# Mutating a minibinder against a Chitinophaga peptidyl-prolyl cis-trans isomerase

Target sequence: MRKLVLLSGLFLVLLAACKKDKDYDASPQLKADVATIKAYIDTHHLVATLDTATGIYYNVTVPGNGVDSVKYFGTTVNVLYTGRLMADSTVFDSTGTTPRTFTYSGLIGGWQFGLTKITKGGKITLYLPSYWAYGRQAQPGIPANSILIFDIEMTDLKNPL

Starting minibinder: MRKYTVKLEKDGDYYYVIVRDDDDDDDDDDGNVFYARFSKEFPNYFTYEPLFKDFFEVPILMKLQQLRYAMLQGGSVEEILEEIKKELQ

Structure prediction before any mutation:
Amino acid sequence: MRKLVLLSGLFLVLLAACKKDKDYDASPQLKADVATIKAYIDTHHLVATLDTATGIYYNVTVPGNGVDSVKYFGTTVNVLYTGRLMADSTVFDSTGTTPRTFTYSGLIGGWQFGLTKITKGGKITLYLPSYWAYGRQAQPGIPANSILIFDIEMTDLKNPL
Amino acid sequence: MRKYTVKLEKDGDYYYVIVRDDDDDDDDDDGNVFYARFSKEFPNYFTYEPLFKDFFEVPILMKLQQLRYAMLQGGSVEEILEEIKKELQ
Repeated sequence: MRKLVLLSGLFLVLLAACKKDKDYDASPQLKADVATIKAYIDTHHLVATLDTATGIYYNVTVPGNGVDSVKYFGTTVNVLYTGRLMADSTVFDSTGTTPRTFTYSGLIGGWQFGLTKITKGGKITLYLPSYWAYGRQAQPGIPANSILIFDIEMTDLKNPL
Repeated sequence: MRKYTVKLEKDGDYYYVIVRDDDDDDDDDDGNVFYARFSKEFPNYFTYEPLFKDFFEVPILMKLQQLRYAMLQGGSVEEILEEIKKELQ
């Protein structure tokens, strides 16, 4: 029989210490990003599907083998990808020809969504509002509030157990 | 069929989806199965407990993503919380 400690201690720490970006709400930025992505897709006559449950636009270019899909939080995935800023098409990261390995549960939310749309060997393009990527947290080569475009191939995966 | 309570709580800038095992007569007090914490500001500040989280299935995570989006759009979350309960079955 497993016992879990209640999170009341966590709440006490939060009550005692907390004052960061008071009153920040990502909702206006998320709405603006989704609208900007829609305009980008329409203007460039791109093929993309809107997921109305997340606000993410995507396009599955290769569906994969139809059988090996990400099933668990702890699944590891091997991917080839290129990430670029939508604003100016600058590539901020790319694997080249050697796949990188990630644990599914540690991926940014946009990738977690996108990898459910393909199976092993699949390819997908993702148009991510900044909230589904890095939000206000700038990264090397990624300014705060950047809309990101990823092209991803999932070359392999391993579901635990 | 195991019954779970799934609820959303706010504490400061953070939101918690709390899954509790509703075994009403249980002699173990832990009740809680799963916590997911997220923030409207920091999208990558998404964490969950307990230790065996690696075996939770992806549909639960997709419902958690839907819930995050609905909250930011000012939408109702009750139906999504109920769907998370279903995914735990």

Every complex described here was modeled, and every binding outcome is a prediction, not a measurement.

## p.Glu9Asp and p.Pro43Ala

The binder's Glu9 had no stable target contact, while its loop residue Pro43 rested against the target's Tyr131, Tyr134 and Gly135. By the model, this mutant was far less likely to bind and was dropped. It could not be placed reliably on the target. Proline's ring may both fit this aromatic patch and stiffen the loop, though neither mutation was tested alone.

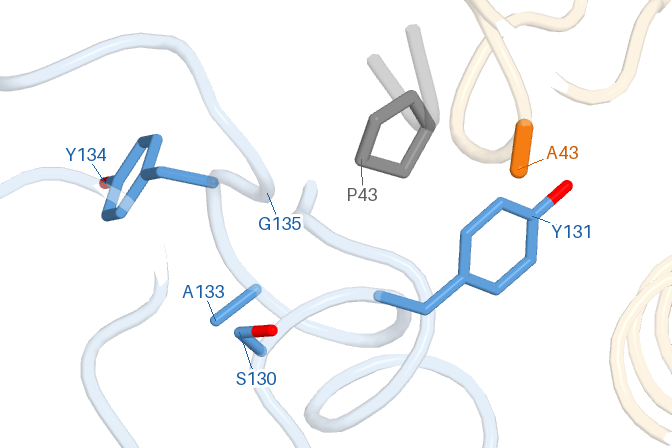
Close-up of p.Pro43Ala, overlaid on the earlier pose near Tyr131, Tyr134 and Gly135, with the old side chain gray, the new one orange and target residues blue. Each close-up shows one of several predicted models, with close polar atoms joined by dashes; the text goes by what most predictions agree on, which may be fewer bonds.

## p.Asp11Thr and p.Tyr69Gln

Binder Asp11 made no lasting contact. Tyr69, on the helix, lay against the target's Leu30, Ala53, Thr54, Gly55 and Trp132. The calculation strongly disfavored the pair, leaving the baseline unchanged. No dependable pose emerged, plausibly because glutamine cannot cover the surface that a broad aromatic ring does.

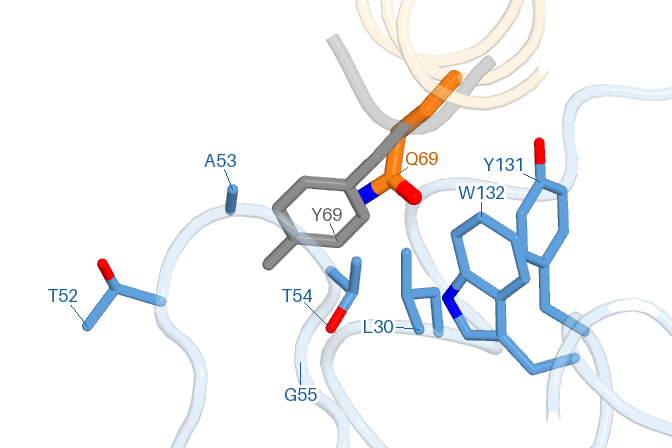
The p.Tyr69Gln site with target Leu30, Ala53, Thr54, Gly55 and Trp132.

## p.Asp13Asn and p.Tyr48Val

Binder Asp13 had no regular partner, while the strand residue Tyr48 touched target Phe73 and Ser105, hydrogen bonding to the latter's backbone. The result was a predicted gain, and this mutant became the baseline.

Val48 kept only the Phe73 contact. Asn13 grazed target Asp21 and Asp23, and binder Lys10 formed a salt bridge with Asp23. Removing a negative charge near this acidic stretch may have helped, as may the smaller side chain at 48.

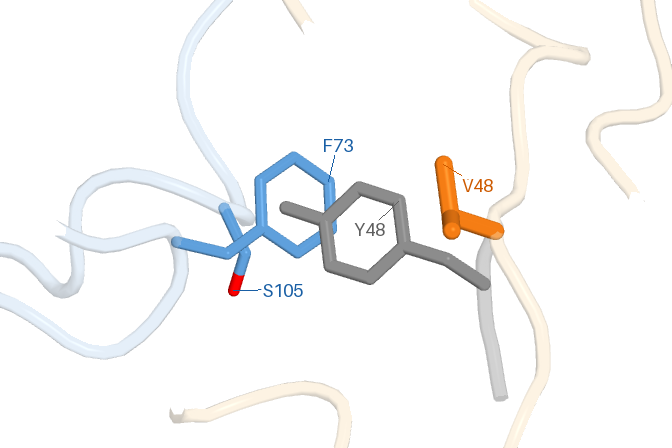
The p.Tyr48Val site with target Phe73 and Ser105.

## p.Glu41Leu and p.Phe46Ile

The binder's Glu41 touched target Tyr24 and formed a salt bridge with Arg136, while Phe46 brushed target Phe73. This mutant was inferior by the score and was set aside. Ile46 still brushed Phe73, but Leu41 lay against target Asp21 and Lys22 instead. Leucine cannot pair with arginine's charge, a possible cost, and the Lys10 salt bridge also disappeared.

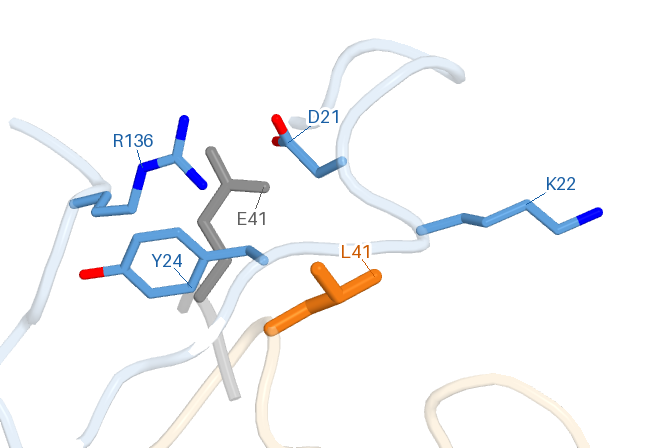
The p.Glu41Leu site with target Asp21, Lys22, Tyr24 and Arg136.

## p.Lys10Arg and p.Pro43Leu

Binder Lys10 paired with target Asp23, and Pro43 sat against target Tyr131, Tyr134 and Gly135. A large predicted loss followed, so the baseline stayed. The binder shifted, and neither new residue held a contact. Like alanine before it, leucine lacks proline's backbone constraint, suggesting that loop shape matters more here than hydrophobicity alone.

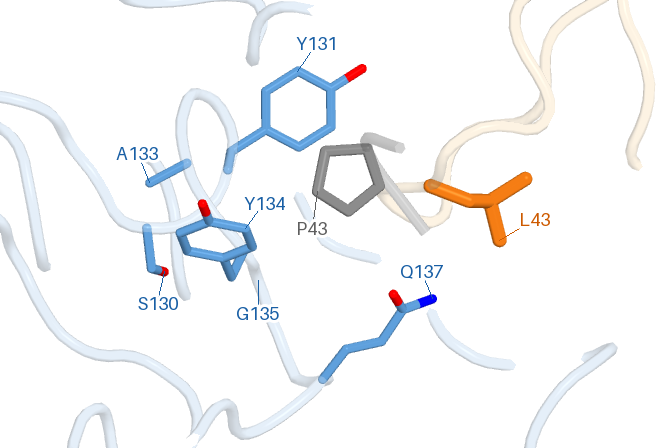
The p.Pro43Leu site with target Tyr131, Tyr134 and Gly135.

## p.Asp30Met and p.Leu72Ile

Binder Asp30 had no steady contact. Leu72, late in the helix, touched target Ala26, Leu30 and Tyr131 and made a backbone hydrogen bond to Ser27. The calculation found little difference, and neither mutation was kept. Met30 found no partner, while Ile72 preserved leucine's contacts, as might be expected of a similarly sized aliphatic residue.

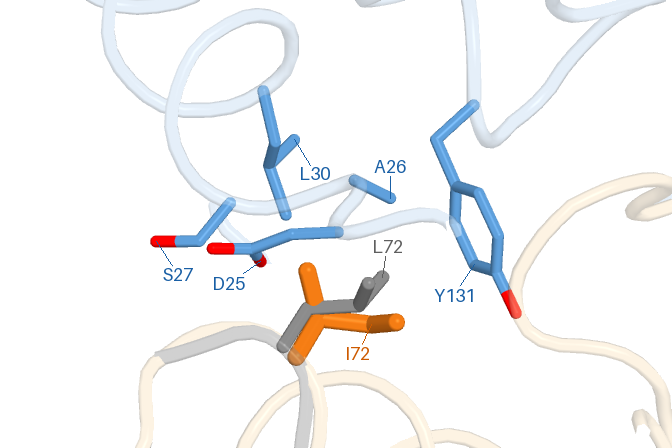
The p.Leu72Ile site with target Ala26, Ser27, Leu30 and Tyr131.

## p.Phe46Ile, p.Met62Gln and p.Gln66Glu

Binder Phe46 lightly touched target Phe73, Met62 lay against target Gln112, Phe113 and Thr116, and Gln66 met target Ala53. The model rated this discarded mutant much less likely to bind. Ile46 lost its contact, Gln62 kept only Thr116, and Glu66 stayed on Ala53. A new charge beside that nonpolar residue could be costly, but the three effects could not be separated.

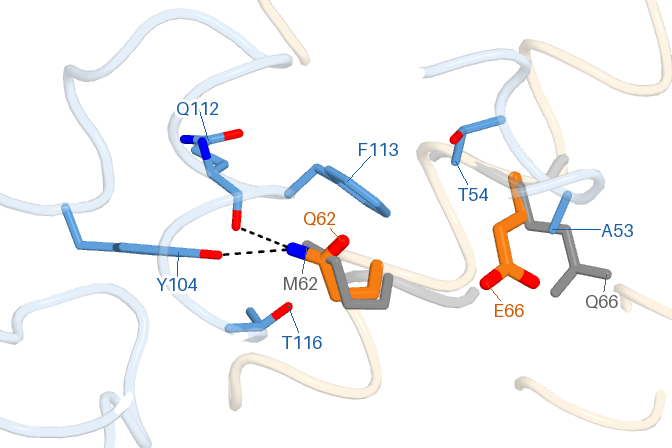
The p.Met62Gln and p.Gln66Glu sites with target Ala53, Gln112, Phe113 and Thr116.

## p.Lys40Leu, p.Glu49Ser and p.Gln73Met

The binder's Lys40 formed a salt bridge with target Asp25, Glu49 had no stable contact, and Gln73 touched target Lys31. This combination was superior by the score, and all three mutations entered the baseline.

Leu40 gave up the salt bridge and grazed target Ala26 and Tyr131, while Ser49 remained unengaged. Met73 reached target Leu30 as well as Lys31, perhaps extending the helix's hydrophobic face. Binder Asn44 and Gln65 also picked up hydrogen bonds to the target backbone, at Ala133 and Gly109 respectively. No single mutation could be credited.

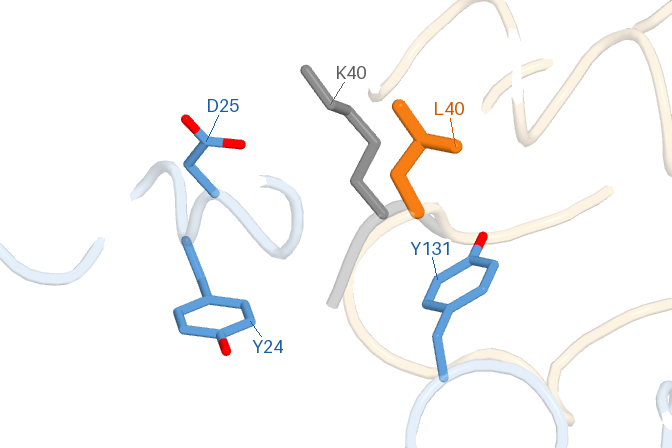
The p.Lys40Leu site with target Tyr24, Asp25 and Tyr131.

## p.Phe42Asp and p.Gln65Leu

Binder Phe42 touched target Gln137, while Gln65 bonded to the target's Gly109 backbone and lay against Trp132. Predicted binding hardly moved, and the baseline stood. Asp42 lost its contact, and Leu65 nestled against target Phe113 and Trp132. Nonpolar packing may have compensated for the missing hydrogen bond.

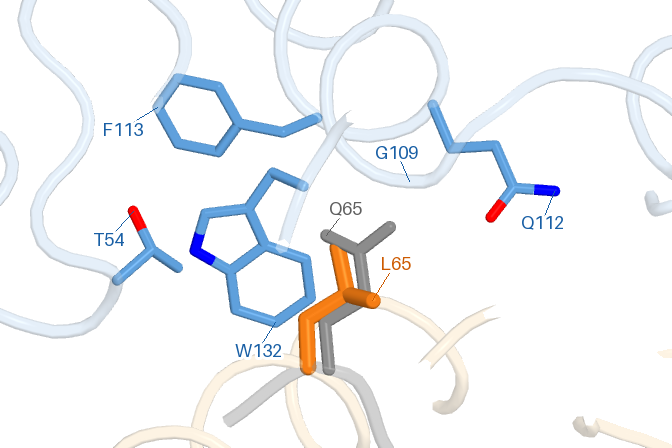
The p.Gln65Leu site with target Gly109, Phe113 and Trp132.

## p.Val19Ile, p.Phe42Asp and p.Leu72Ala

Binder Val19 had no persistent contact, Phe42 met target Gln137, and Leu72 covered target Ala26, Ser27, Leu30 and Tyr131. The calculation disfavored this mutant, which went no further. Ile19 stayed unengaged and Asp42 only skimmed Gln137. Ala72 kept the backbone bond and Tyr131 but lost Ala26 and Leu30. Since Asp42 had just been tolerated, alanine's small size was the likelier cause.

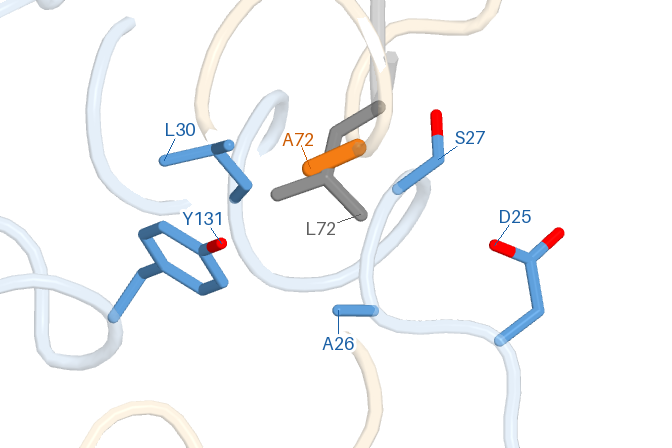
The p.Leu72Ala site with target Ala26, Ser27, Leu30 and Tyr131.

## p.Pro43Val, p.Gln66Leu and p.Met73Leu

In the baseline, binder Pro43 touched target Tyr131, Gln66 touched target Ala53, and Met73 spanned target Leu30 and Lys31. The mutant was far inferior by the score and was rejected. With no reliable pose, there were no contacts to interpret, although the result again fit a need for proline at 43.

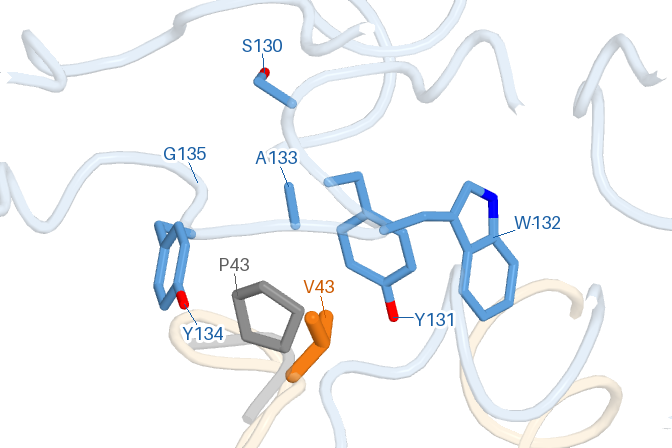
The p.Pro43Val site with target Tyr131, Trp132 and Tyr134.

## p.Gln66Ile and p.Leu72Gln

Binder Gln66 rested on target Ala53, and Leu72 occupied the patch around target Leu30 and Tyr131. Changing both brought a steep predicted loss, so neither change was retained. Ile66 merely brushed target Thr54. Gln72 hydrogen bonded to the target backbone at Tyr24 and Ala26 but left Leu30, suggesting that polar bonds were a poor substitute for hydrophobic contact. The Asn44 and Gln65 backbone bonds also vanished.

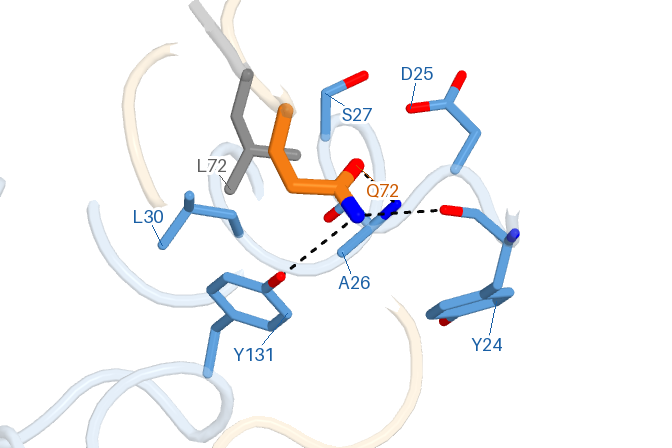
The p.Leu72Gln site with target Tyr24, Ala26, Leu30 and Tyr131.

## p.Leu40Asn, p.Leu61Tyr and p.Leu72Phe

Binder Leu40 grazed target Ala26 and Tyr131, Leu61 sat against target Phe73, Tyr104 and Gln112, and Leu72 filled the patch by target Leu30. By the model, binding became far less likely, and the baseline held.

Asn40 bonded to the target's Tyr24 backbone, and Tyr61 kept leucine's partners while adding a hydrogen bond to Gln112. Phe72, however, lost Ala26 and Leu30, and the Asn44 and Gln65 backbone bonds broke. The larger rings may have disturbed how the helix sat.

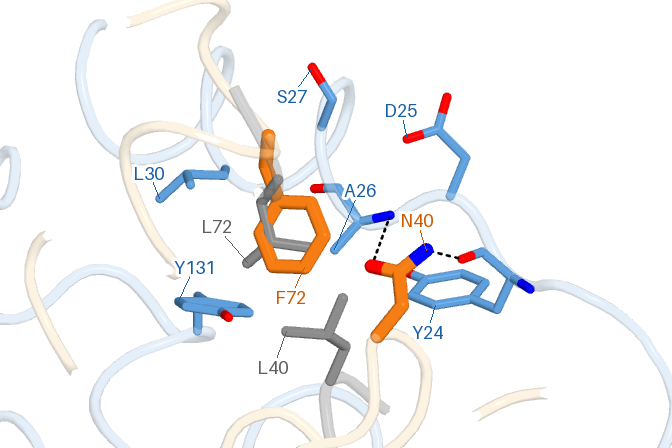
The p.Leu72Phe and p.Leu40Asn sites with target Tyr24, Ala26, Ser27 and Tyr131.

## p.Leu40Asp, p.Phe56Ile and p.Gln65Met

Binder Leu40 made only light contacts, Phe56 met target Phe73 through packing and a backbone hydrogen bond, and Gln65 engaged target Gly109 and Trp132. The score was roughly level, and the mutations were not adopted.

Asp40 bonded to the target's Ala26 backbone but approached the like charge of Asp25. Ile56 retained only the backbone bond, while Met65 spread across target Thr54, Gly109, Phe113 and Trp132. Gains and losses may have canceled.

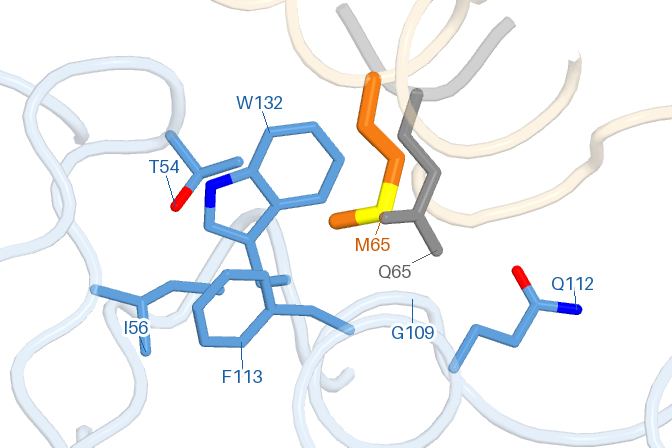
The p.Gln65Met site with target Thr54, Gly109, Phe113 and Trp132.

## p.Tyr45Gln, p.Phe55Tyr and p.Leu72Val

Binder Tyr45 hydrogen bonded to target Gln137, Phe55 lay on target Pro160 and Leu161, and Leu72 touched target Ala26, Ser27, Leu30 and Tyr131. Neither favored nor disfavored by the calculation, this mutant did not replace the baseline. Gln45 lost the bond, Tyr55 kept both partners, and Val72 retained the packing without the backbone bond. Valine was apparently large enough for this patch.

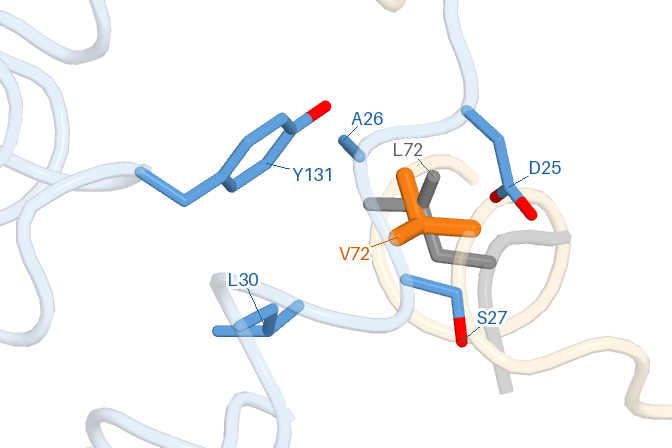
The p.Leu72Val site with target Ala26, Ser27, Leu30 and Tyr131.

## p.Met62Gln and p.Gln65Leu

Binder Met62 contacted target Gln112, Phe113 and Thr116, beside Gln65 on target Gly109 and Trp132. The prediction was essentially unchanged, as was the baseline. Gln62 hydrogen bonded to target Tyr104 and the Gln112 backbone, while Leu65 covered Gln112, Phe113 and Trp132. The earlier loss involving Gln62 may therefore have come from its companion mutations, or Leu65 may have compensated here by taking over Phe113.

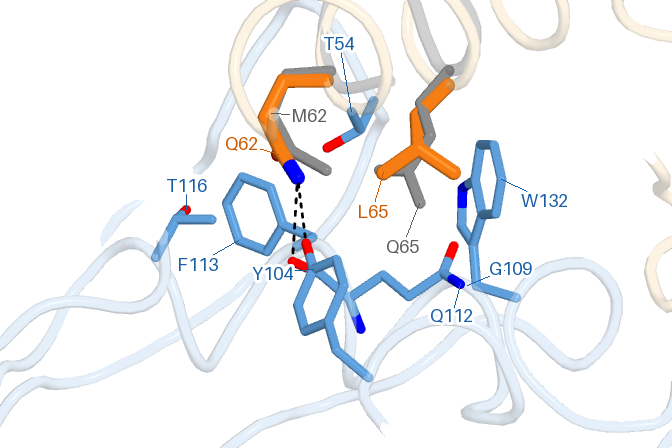
The p.Gln65Leu and p.Met62Gln sites with target Tyr104, Gln112, Phe113 and Trp132.

## The final design

The best design carried p.Asp13Asn, p.Lys40Leu, p.Tyr48Val, p.Glu49Ser and p.Gln73Met. It had a confidently modeled interface and was far superior to the starting binder by the score.

Final sequence: MRKYTVKLEKDGNYYYVIVRDDDDDDDDDDGNVFYARFSLEFPNYFTVSPLFKDFFEVPILMKLQQLRYAMLMGGSVEEILEEIKKELQ

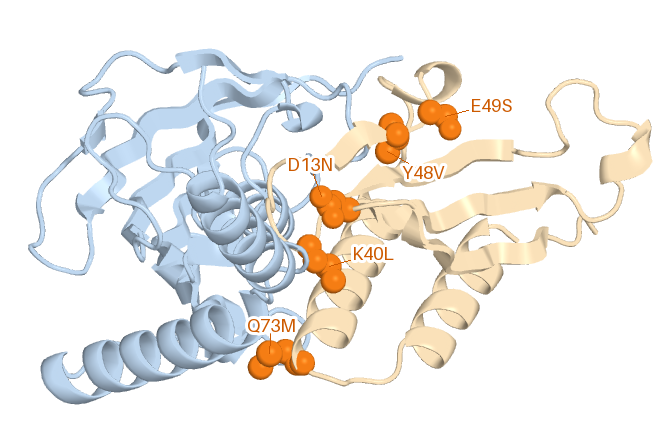
The final complex, with the target pale blue, the binder pale orange and side chains that differ from the start as orange spheres.

## What this target wants

The predictions favored a largely hydrophobic binder helix. Val58 and Leu61 lay by target Tyr104, Met62 by Phe113, and Tyr69, Leu72 and Met73 around Leu30. Position 69 appeared to need its aromatic ring. Position 72 suited leucine, isoleucine or valine, whereas mutants with alanine, glutamine or phenylalanine there lost ground. Position 65 accepted glutamine, leucine or methionine against target Trp132.

Outside the helix, the favored design kept Pro43 against target Tyr131 and placed Phe46, Val48 and Phe56 around target Phe73. Binder residues 54, 56 and 58 paired their backbones with the target's, and neutral Asn13 was carried forward near the target's acidic stretch.

The calculations argued against replacing Pro43 and, less clearly, Glu41, Phe46 or Gln66, although every such mutation came with others. They also suggested avoiding new hydrogen bonds that come at the cost of packing against target Leu30.